Designing a minibinder against a universal stress protein from Pseudomonadota

Target sequence: MLKHILLATDGSTASDHAAALAVDLARSMGAKLTSLYAVDPYPYLAVGEMSTEGVQYYMAAAQQEAAAAHAKVQALCNQGSTVVLQTIVVEDRAVSKAIVENAHSEGADMIVIGSHGRTGIAKLMLGSITTKVLAESTLPVLVAR

Starting binder: GKRRRERGGIVLSEEEEEFIEELIELFKELKELAEKGDKEKALKLAKKKFEKFKDHIIWPDDAVEKLVDAMFEDN

Co-folded model of the target and the binder:
Amino acid sequence: MLKHILLATDGSTASDHAAALAVDLARSMGAKLTSLYAVDPYPYLAVGEMSTEGVQYYMAAAQQEAAAAHAKVQALCNQGSTVVLQTIVVEDRAVSKAIVENAHSEGADMIVIGSHGRTGIAKLMLGSITTKVLAESTLPVLVAR
Amino acid sequence: GKRRRERGGIVLSEEEEEFIEELIELFKELKELAEKGDKEKALKLAKKKFEKFKDHIIWPDDAVEKLVDAMFEDN
Repeated sequence: MLKHILLATDGSTASDHAAALAVDLARSMGAKLTSLYAVDPYPYLAVGEMSTEGVQYYMAAAQQEAAAAHAKVQALCNQGSTVVLQTIVVEDRAVSKAIVENAHSEGADMIVIGSHGRTGIAKLMLGSITTKVLAESTLPVLVAR
Repeated sequence: GKRRRERGGIVLSEEEEEFIEELIELFKELKELAEKGDKEKALKLAKKKFEKFKDHIIWPDDAVEKLVDAMFEDN
């Protein structure tokens, strides 16, 4: 029985459809929802060496983006019958493993994820994280386009 | 009129809302079939409906079977 859904979100418009789908499914099935936001440490490396203040600024911005993404999910959860929501923020270069491992440790029985992330890849293409989640998950994975 | 944005939110097209309603109906039907123990019908229905929905969701090769198995294992 579907009792607990894990949603992976990056707060982009591309992930908004995944969020709407996950929330509405959780509501109709009486399941709780965990929303996971992954912070990508790769942008550190791409911008080169930074001062301590530069790193703190980057991490503060990432936390604000995570809070904004989860706020959108919370707003959906509060419409109509309330969906119980838990939010998680992770920093990990192995984002697909973090998604799968958190789905198991939280006791989720299904993963919902968007077909691509913030780069705006065409709907017909899967993002690299989504492809890895599909390959690594033992749970059912629903990919929202 | 409806109140949909008390704290900001996600706006869906009418087509996206209709798709989500159809997907929810599918999951309700799968749940009913699981309660009756009719795994063969559940698998057939899920495969047919997920193929119909391919413009809105992507199927992993074994996701339908994993979903149906999970529904039949949880009492």

All structures and binding effects described here are computed predictions, not measurements.

1. The first candidate is I57A, in a binder loop where the isoleucine rests against target L142. With I57A introduced, predicted affinity rises, and this design becomes the template for further substitutions. The alanine only grazes target L142, V143 and R145, and binder D74 loses its salt bridge to target K3. The contacts do not explain the gain, though a smaller residue may let the loop settle more easily.

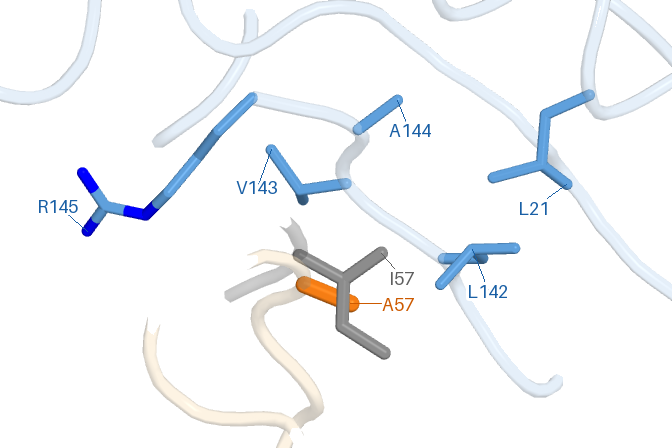
I57A near target L142, V143 and R145, with the old side chain gray, the new one orange and target residues blue. Each close-up shows one of several predicted models, with close polar atoms joined by dashes; the text goes by what most predictions agree on, which may be fewer bonds.

2. L67E and A70S both fall in binder helix 3, where L67 packs against target P140 and A70 brushes target M1. Engineered into the template, the pair greatly loosens predicted binding and is dropped. The model finds no reliable bound arrangement. Polar side chains probably suit this largely nonpolar patch poorly, but their separate effects are unknown.

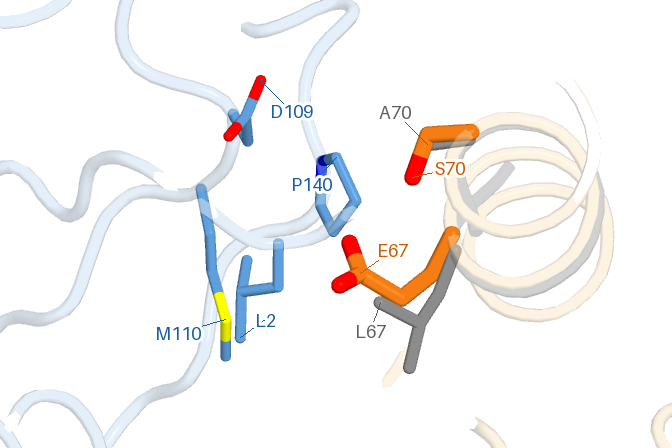
L67E and A70S overlaid on the template's pose, with target L2, D109, M110 and P140.

3. K66R replaces a helix 3 lysine that lies against target T138 and P140. The predicted binding verdict is worse, so the lysine stays. The arginine keeps the positive charge but hardly reaches T138, suggesting that its broader tip fits poorly in this template.

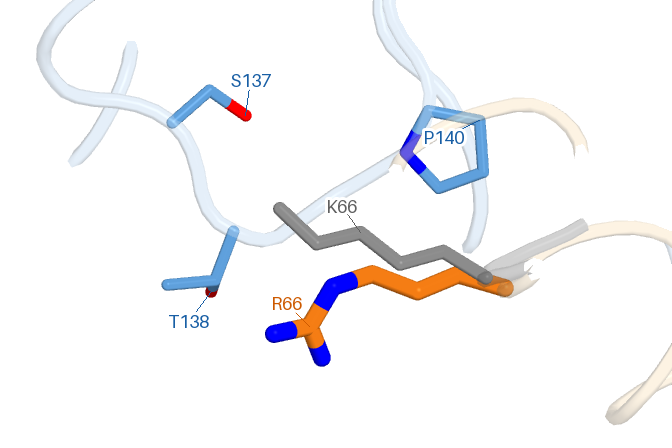
K66R with target S137, T138 and P140.

4. R7Q alters the binder's first strand, where the arginine forms a salt bridge with target D24, packs against L76 and sits near the like-charged R27. With R7Q introduced, computed affinity falls, and the template is unchanged. The glutamine lies against target A75 and Q79, while binder R5 takes over the bridge to D24. That replacement apparently does not make up for losing R7.

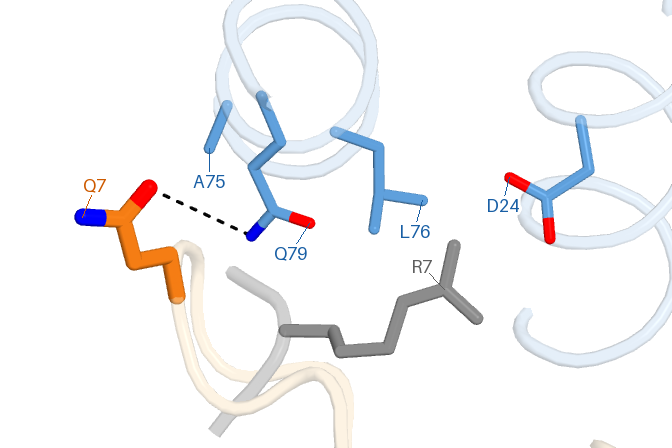
R7Q with target D24, A75, L76 and Q79.

5. This candidate combines R7M, at the same salt-bridging arginine, with I24V in helix 1, where the binder's isoleucine packs against target D24. Together they loosen modelled binding and are not kept. The methionine touches target A75, the valine meets target M29, and nearby helix contacts rearrange. The lost salt bridge is a plausible cause, though this pair alone cannot show it.

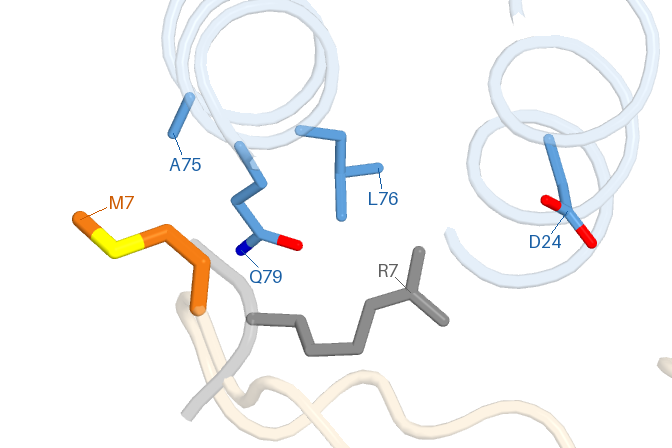
R7M with target D24, A75, L76 and Q79.

6. I24V now appears alone, shortening the side chain that rests on target D24. The predicted verdict is improved binding, and the candidate becomes the template. The valine still touches D24, while binder L23 gains target L25, K31 gains M29, and E73 forms a backbone hydrogen bond with M1. Binder L67 slips off target P140. Less bulk may let helix 1 seat better, and the result points to R7M as the liability in candidate 5.

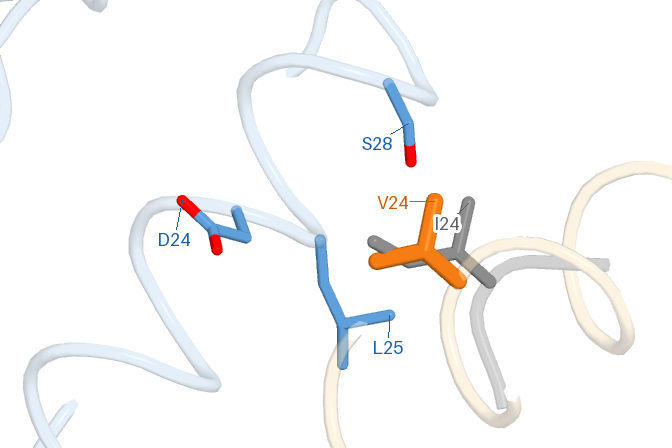
I24V with target D24, L25 and S28.

7. K54G removes a helix 2 side chain from a residue that has a backbone hydrogen bond to target R145. With K54G introduced, predicted affinity holds about steady, and the template stays. The glycine makes only faint contact with R145, so neither that bond nor the lysine side chain seems essential.

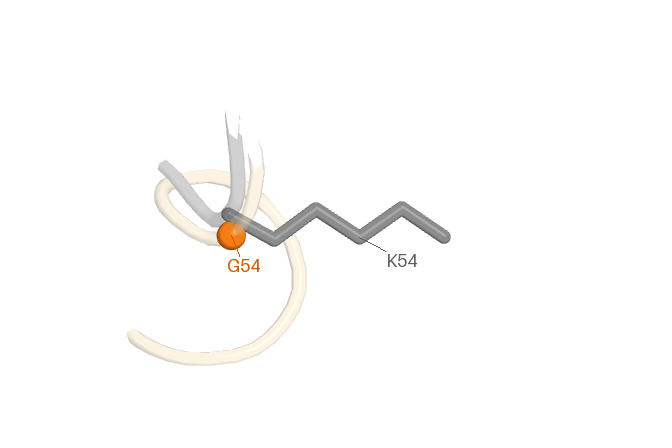
K54G, with no target residue close enough to be drawn.

8. I10V trims a residue in the binder's second strand that packs against target D16, K72 and L76. In the template, it roughly preserves computed binding and is not adopted. The valine gives up L76 but keeps D16 and K72, which apparently suffices.

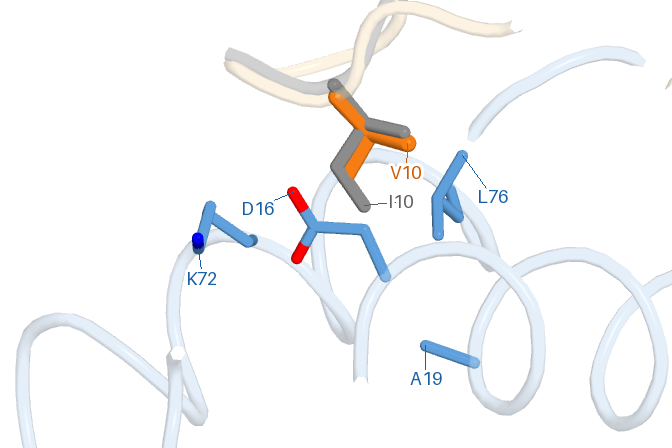
I10V with target D16, A19, K72 and L76.

9. R7I is paired with F19Y. Binder R7 bridges to target D24, packs against L76 and now hydrogen-bonds to Q79, while F19 in helix 1 touches target H17 and L21. The predicted verdict is worse, and both are discarded. The isoleucine packs against target A75, L76 and Q79 without the polar bonds, and the tyrosine only skims L21, A144 and R145. Either loss could be responsible.

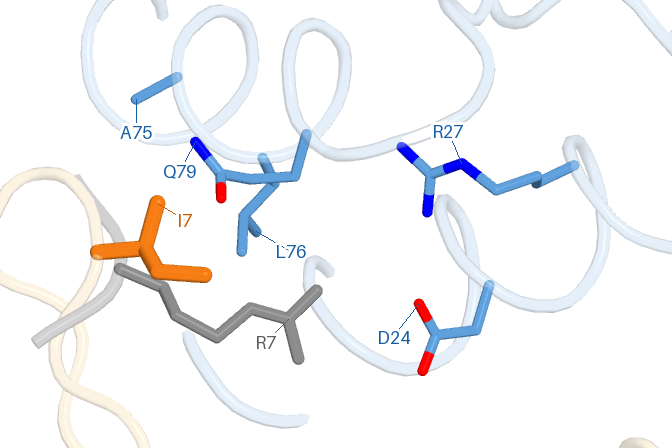
R7I with target D24, R27, A75, L76 and Q79.

10. H56A changes a binder loop residue whose backbone hydrogen-bonds to the backbone of target R145. With H56A introduced, modelled affinity falls sharply, so the histidine stays. The bond disappears, the alanine scarcely meets target V143 and R145, and binder F19 loses target L21. The side chain may help hold the loop in a shape that permits the bond.

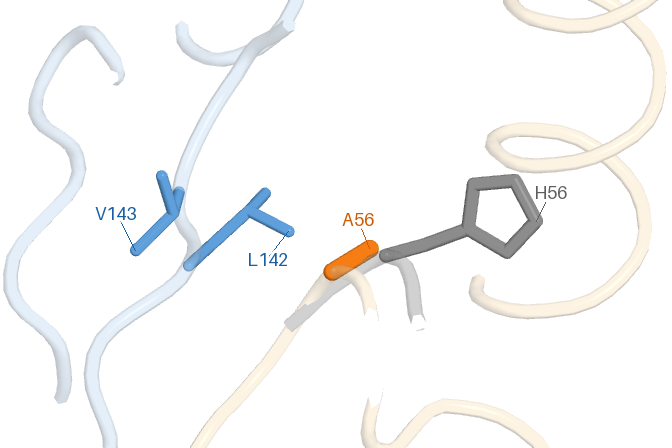
H56A with target L142 and V143, the old binder overlaid on the new pose.

11. F27A replaces a helix 1 ring that sits among target L2, L25, M29 and M110. Engineered into the template, it greatly loosens predicted binding and is dropped. The alanine reaches only M29, and binder R7, I10 and F19 also lose contacts. Removing the ring probably leaves a hydrophobic pocket unfilled, which small gains elsewhere cannot offset.

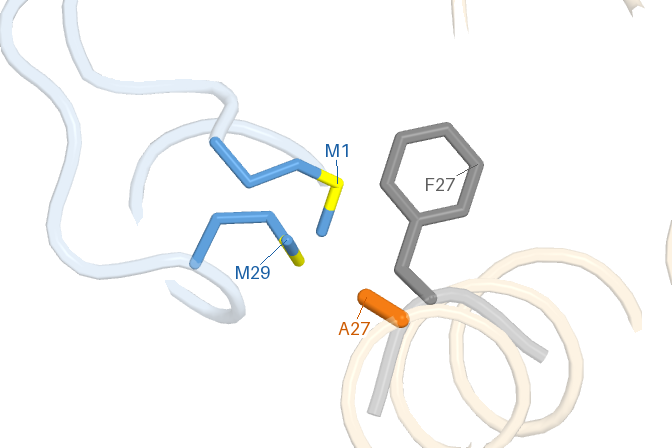
F27A with target M1 and M29, the old binder overlaid on the new pose.

12. E16N shortens and neutralizes a helix 1 glutamate that lies against target H17. The predicted verdict is much worse, and the template stands. No dependable pose emerges. The glutamate's reach or charge may matter beside the histidine, although so modest a contact does not fully explain so large a loss.

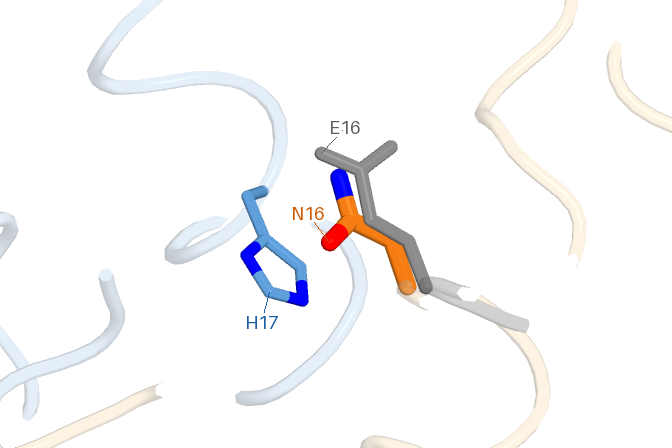
E16N overlaid on the template's pose, with target H17.

13. R7Q returns, now on the template carrying I24V, where the arginine engages target D24, L76 and Q79. With R7Q introduced, computed affinity falls steeply, and the arginine is retained. The glutamine merely brushes Q79, binder I10 loses target K72, and binder F19 and I20 lose target H17. This time binder R5 supplies no replacement salt bridge, which may explain the heavier penalty.

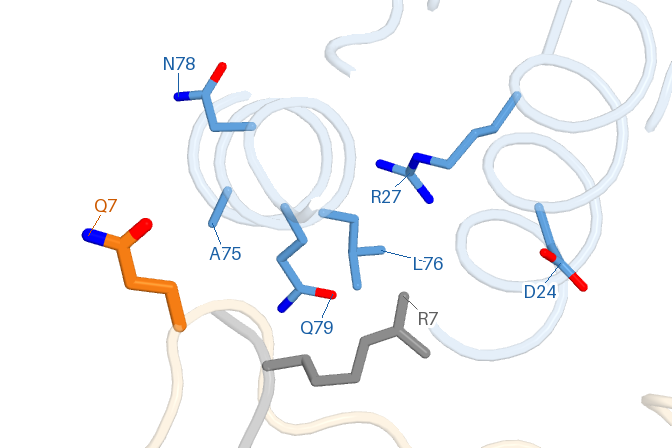
R7Q with target D24, R27, L76 and Q79.

14. E73I lies in the binder's last loop, where the glutamate shares a backbone hydrogen bond with target M1. The substitution leaves predicted binding about the same and is not carried forward. Isoleucine makes the same bond, suggesting that the main chain does the work here.

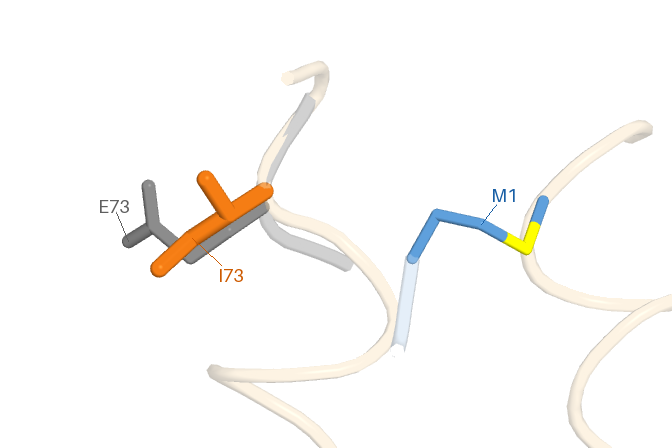
E73I with target M1.

15. A70V enlarges a helix 3 residue that touches target P140 and bonds to the backbone of target M1. The predicted verdict is improved binding, making this the new template. The valine keeps those contacts and adds target L2 and D109, although binder M71 loses L2. Its branched, nonpolar side chain likely fills space that alanine leaves open.

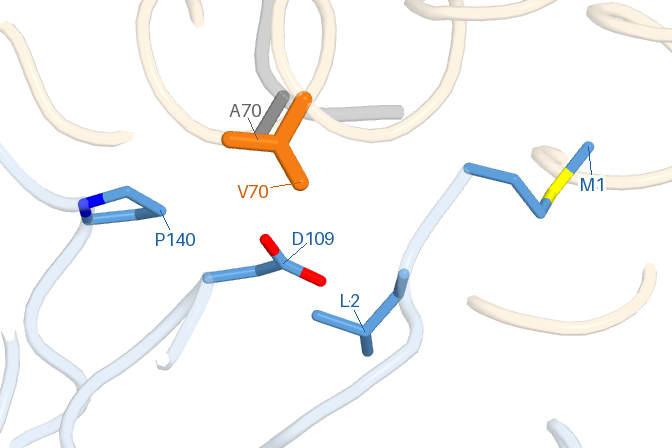
A70V with target M1, L2, D109 and P140.

16. L67R puts a positive charge in helix 3, where the leucine lightly touches target M110 and P140. With L67R introduced, modelled affinity drops sharply, and the leucine stays. The arginine packs against P140 and forms a salt bridge with target D109, but the binder shifts and its R7 loses the bridge to target D24. The new ion pair seems to come at the expense of the wider fit.

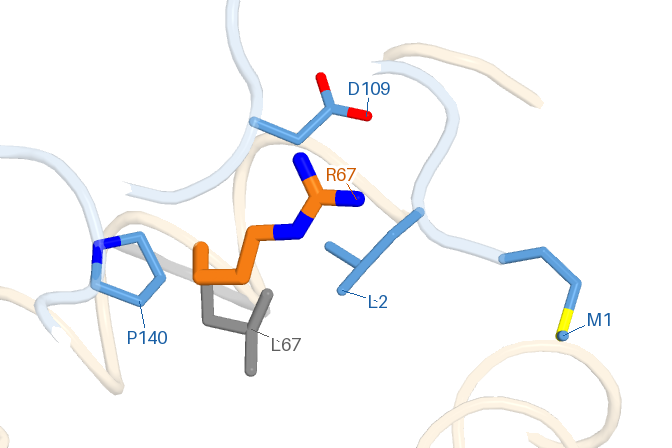
L67R with target M1, L2, D109 and P140, the old binder overlaid on the new pose.

17. W59M is combined with K66R. The binder's loop tryptophan rests on target L142, while K66 packs against target T138 and P140 and hydrogen-bonds to the backbone of S137. Engineered into the template, the pair tightens predicted binding and is carried forward. The methionine keeps L142, and the arginine retains the lysine's contacts and adds target L139. Binder F50 also gains target L142, and L67 settles against P140. A flexible methionine may make room for this packing, but neither substitution can take the credit alone, especially as K66R by itself fares worse on an earlier template.

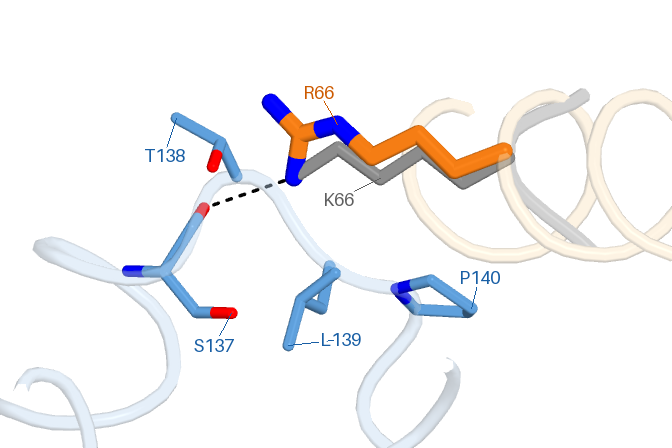
K66R with target S137, T138, L139 and P140.

18. A57I accompanies R66N. Binder A57 grazes target L142, V143 and R145, while R66 runs along target S137 to P140. The predicted verdict is much worse, and neither is kept. The isoleucine packs against L142, the asparagine finds no lasting contact, and the binder shifts, with its I10 leaving target K72 and L76. Asparagine is probably too short for this target loop, and candidate 1 suggests the isoleucine may also cost something.

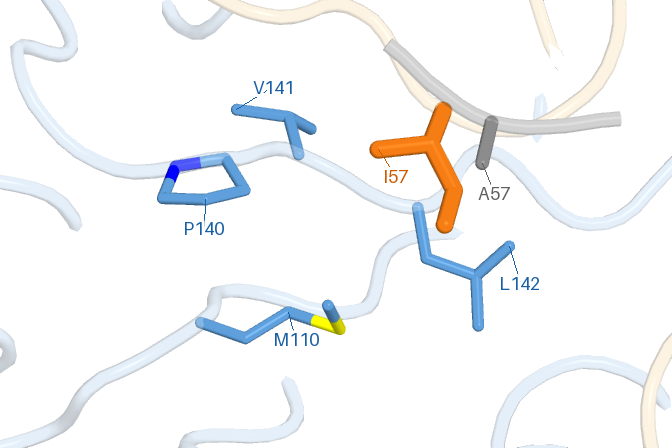
A57I with target M110, P140, V141 and L142, the old binder overlaid on the new pose.

19. H56N replaces the loop histidine whose backbone pairs with target R145. With H56N introduced, computed affinity holds about steady, and the template is unchanged. The backbone bond survives, so asparagine may support the loop's shape in a way that alanine does not.

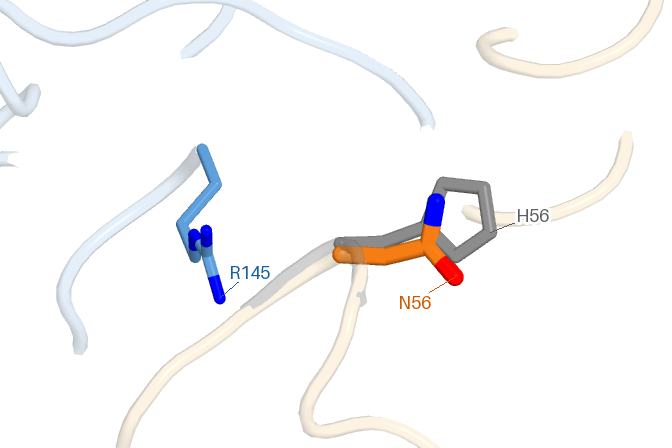
H56N with target R145.

The best design is candidate 17, which carries I24V, I57A, W59M, K66R and A70V. Its interface is modelled with confidence, and it is predicted to bind far better than the starting binder.

Final binder: GKRRRERGGIVLSEEEEEFIEELVELFKELKELAEKGDKEKALKLAKKKFEKFKDHAIMPDDAVERLVDVMFEDN

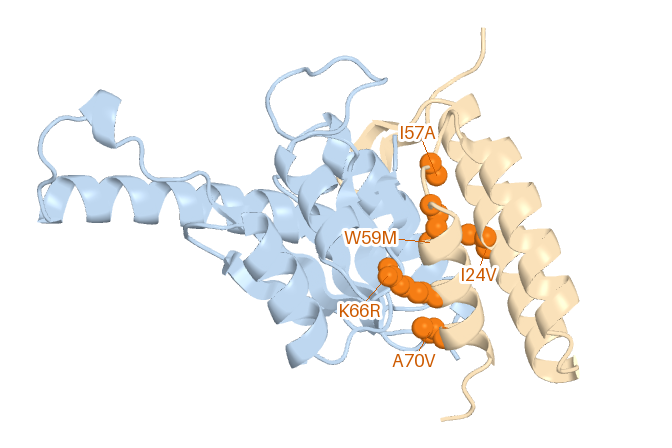
The final complex, with the target pale blue, the binder pale orange and side chains that differ from the start as orange spheres.

Against this target, the predictions favor a large hydrophobic side chain at binder position 27, among target L2, L25, M29 and M110. They favor arginine at 7, paired with target D24, and glutamate at 16, beside target H17. Binder 56 needs to keep its backbone bond to target R145, as histidine and asparagine both do. Binder I58, never varied here, continues that backbone pairing at target V143.

Size matters in both directions: valine is preferred to isoleucine at binder 24 and to alanine at 70, and alanine to isoleucine at 57. Position 66 appears to suit a long, basic side chain along target S137 to P140, with arginine favored only in a design that also has M59. Binder positions 10, 54 and 73 tolerate the substitutions tried.

The predictions argue against shrinking binder F27, replacing R7, or placing asparagine at 16 or alanine at 56. They also disfavor a charge at binder 67, even one that makes a new salt bridge, and favor keeping leucine there against target P140.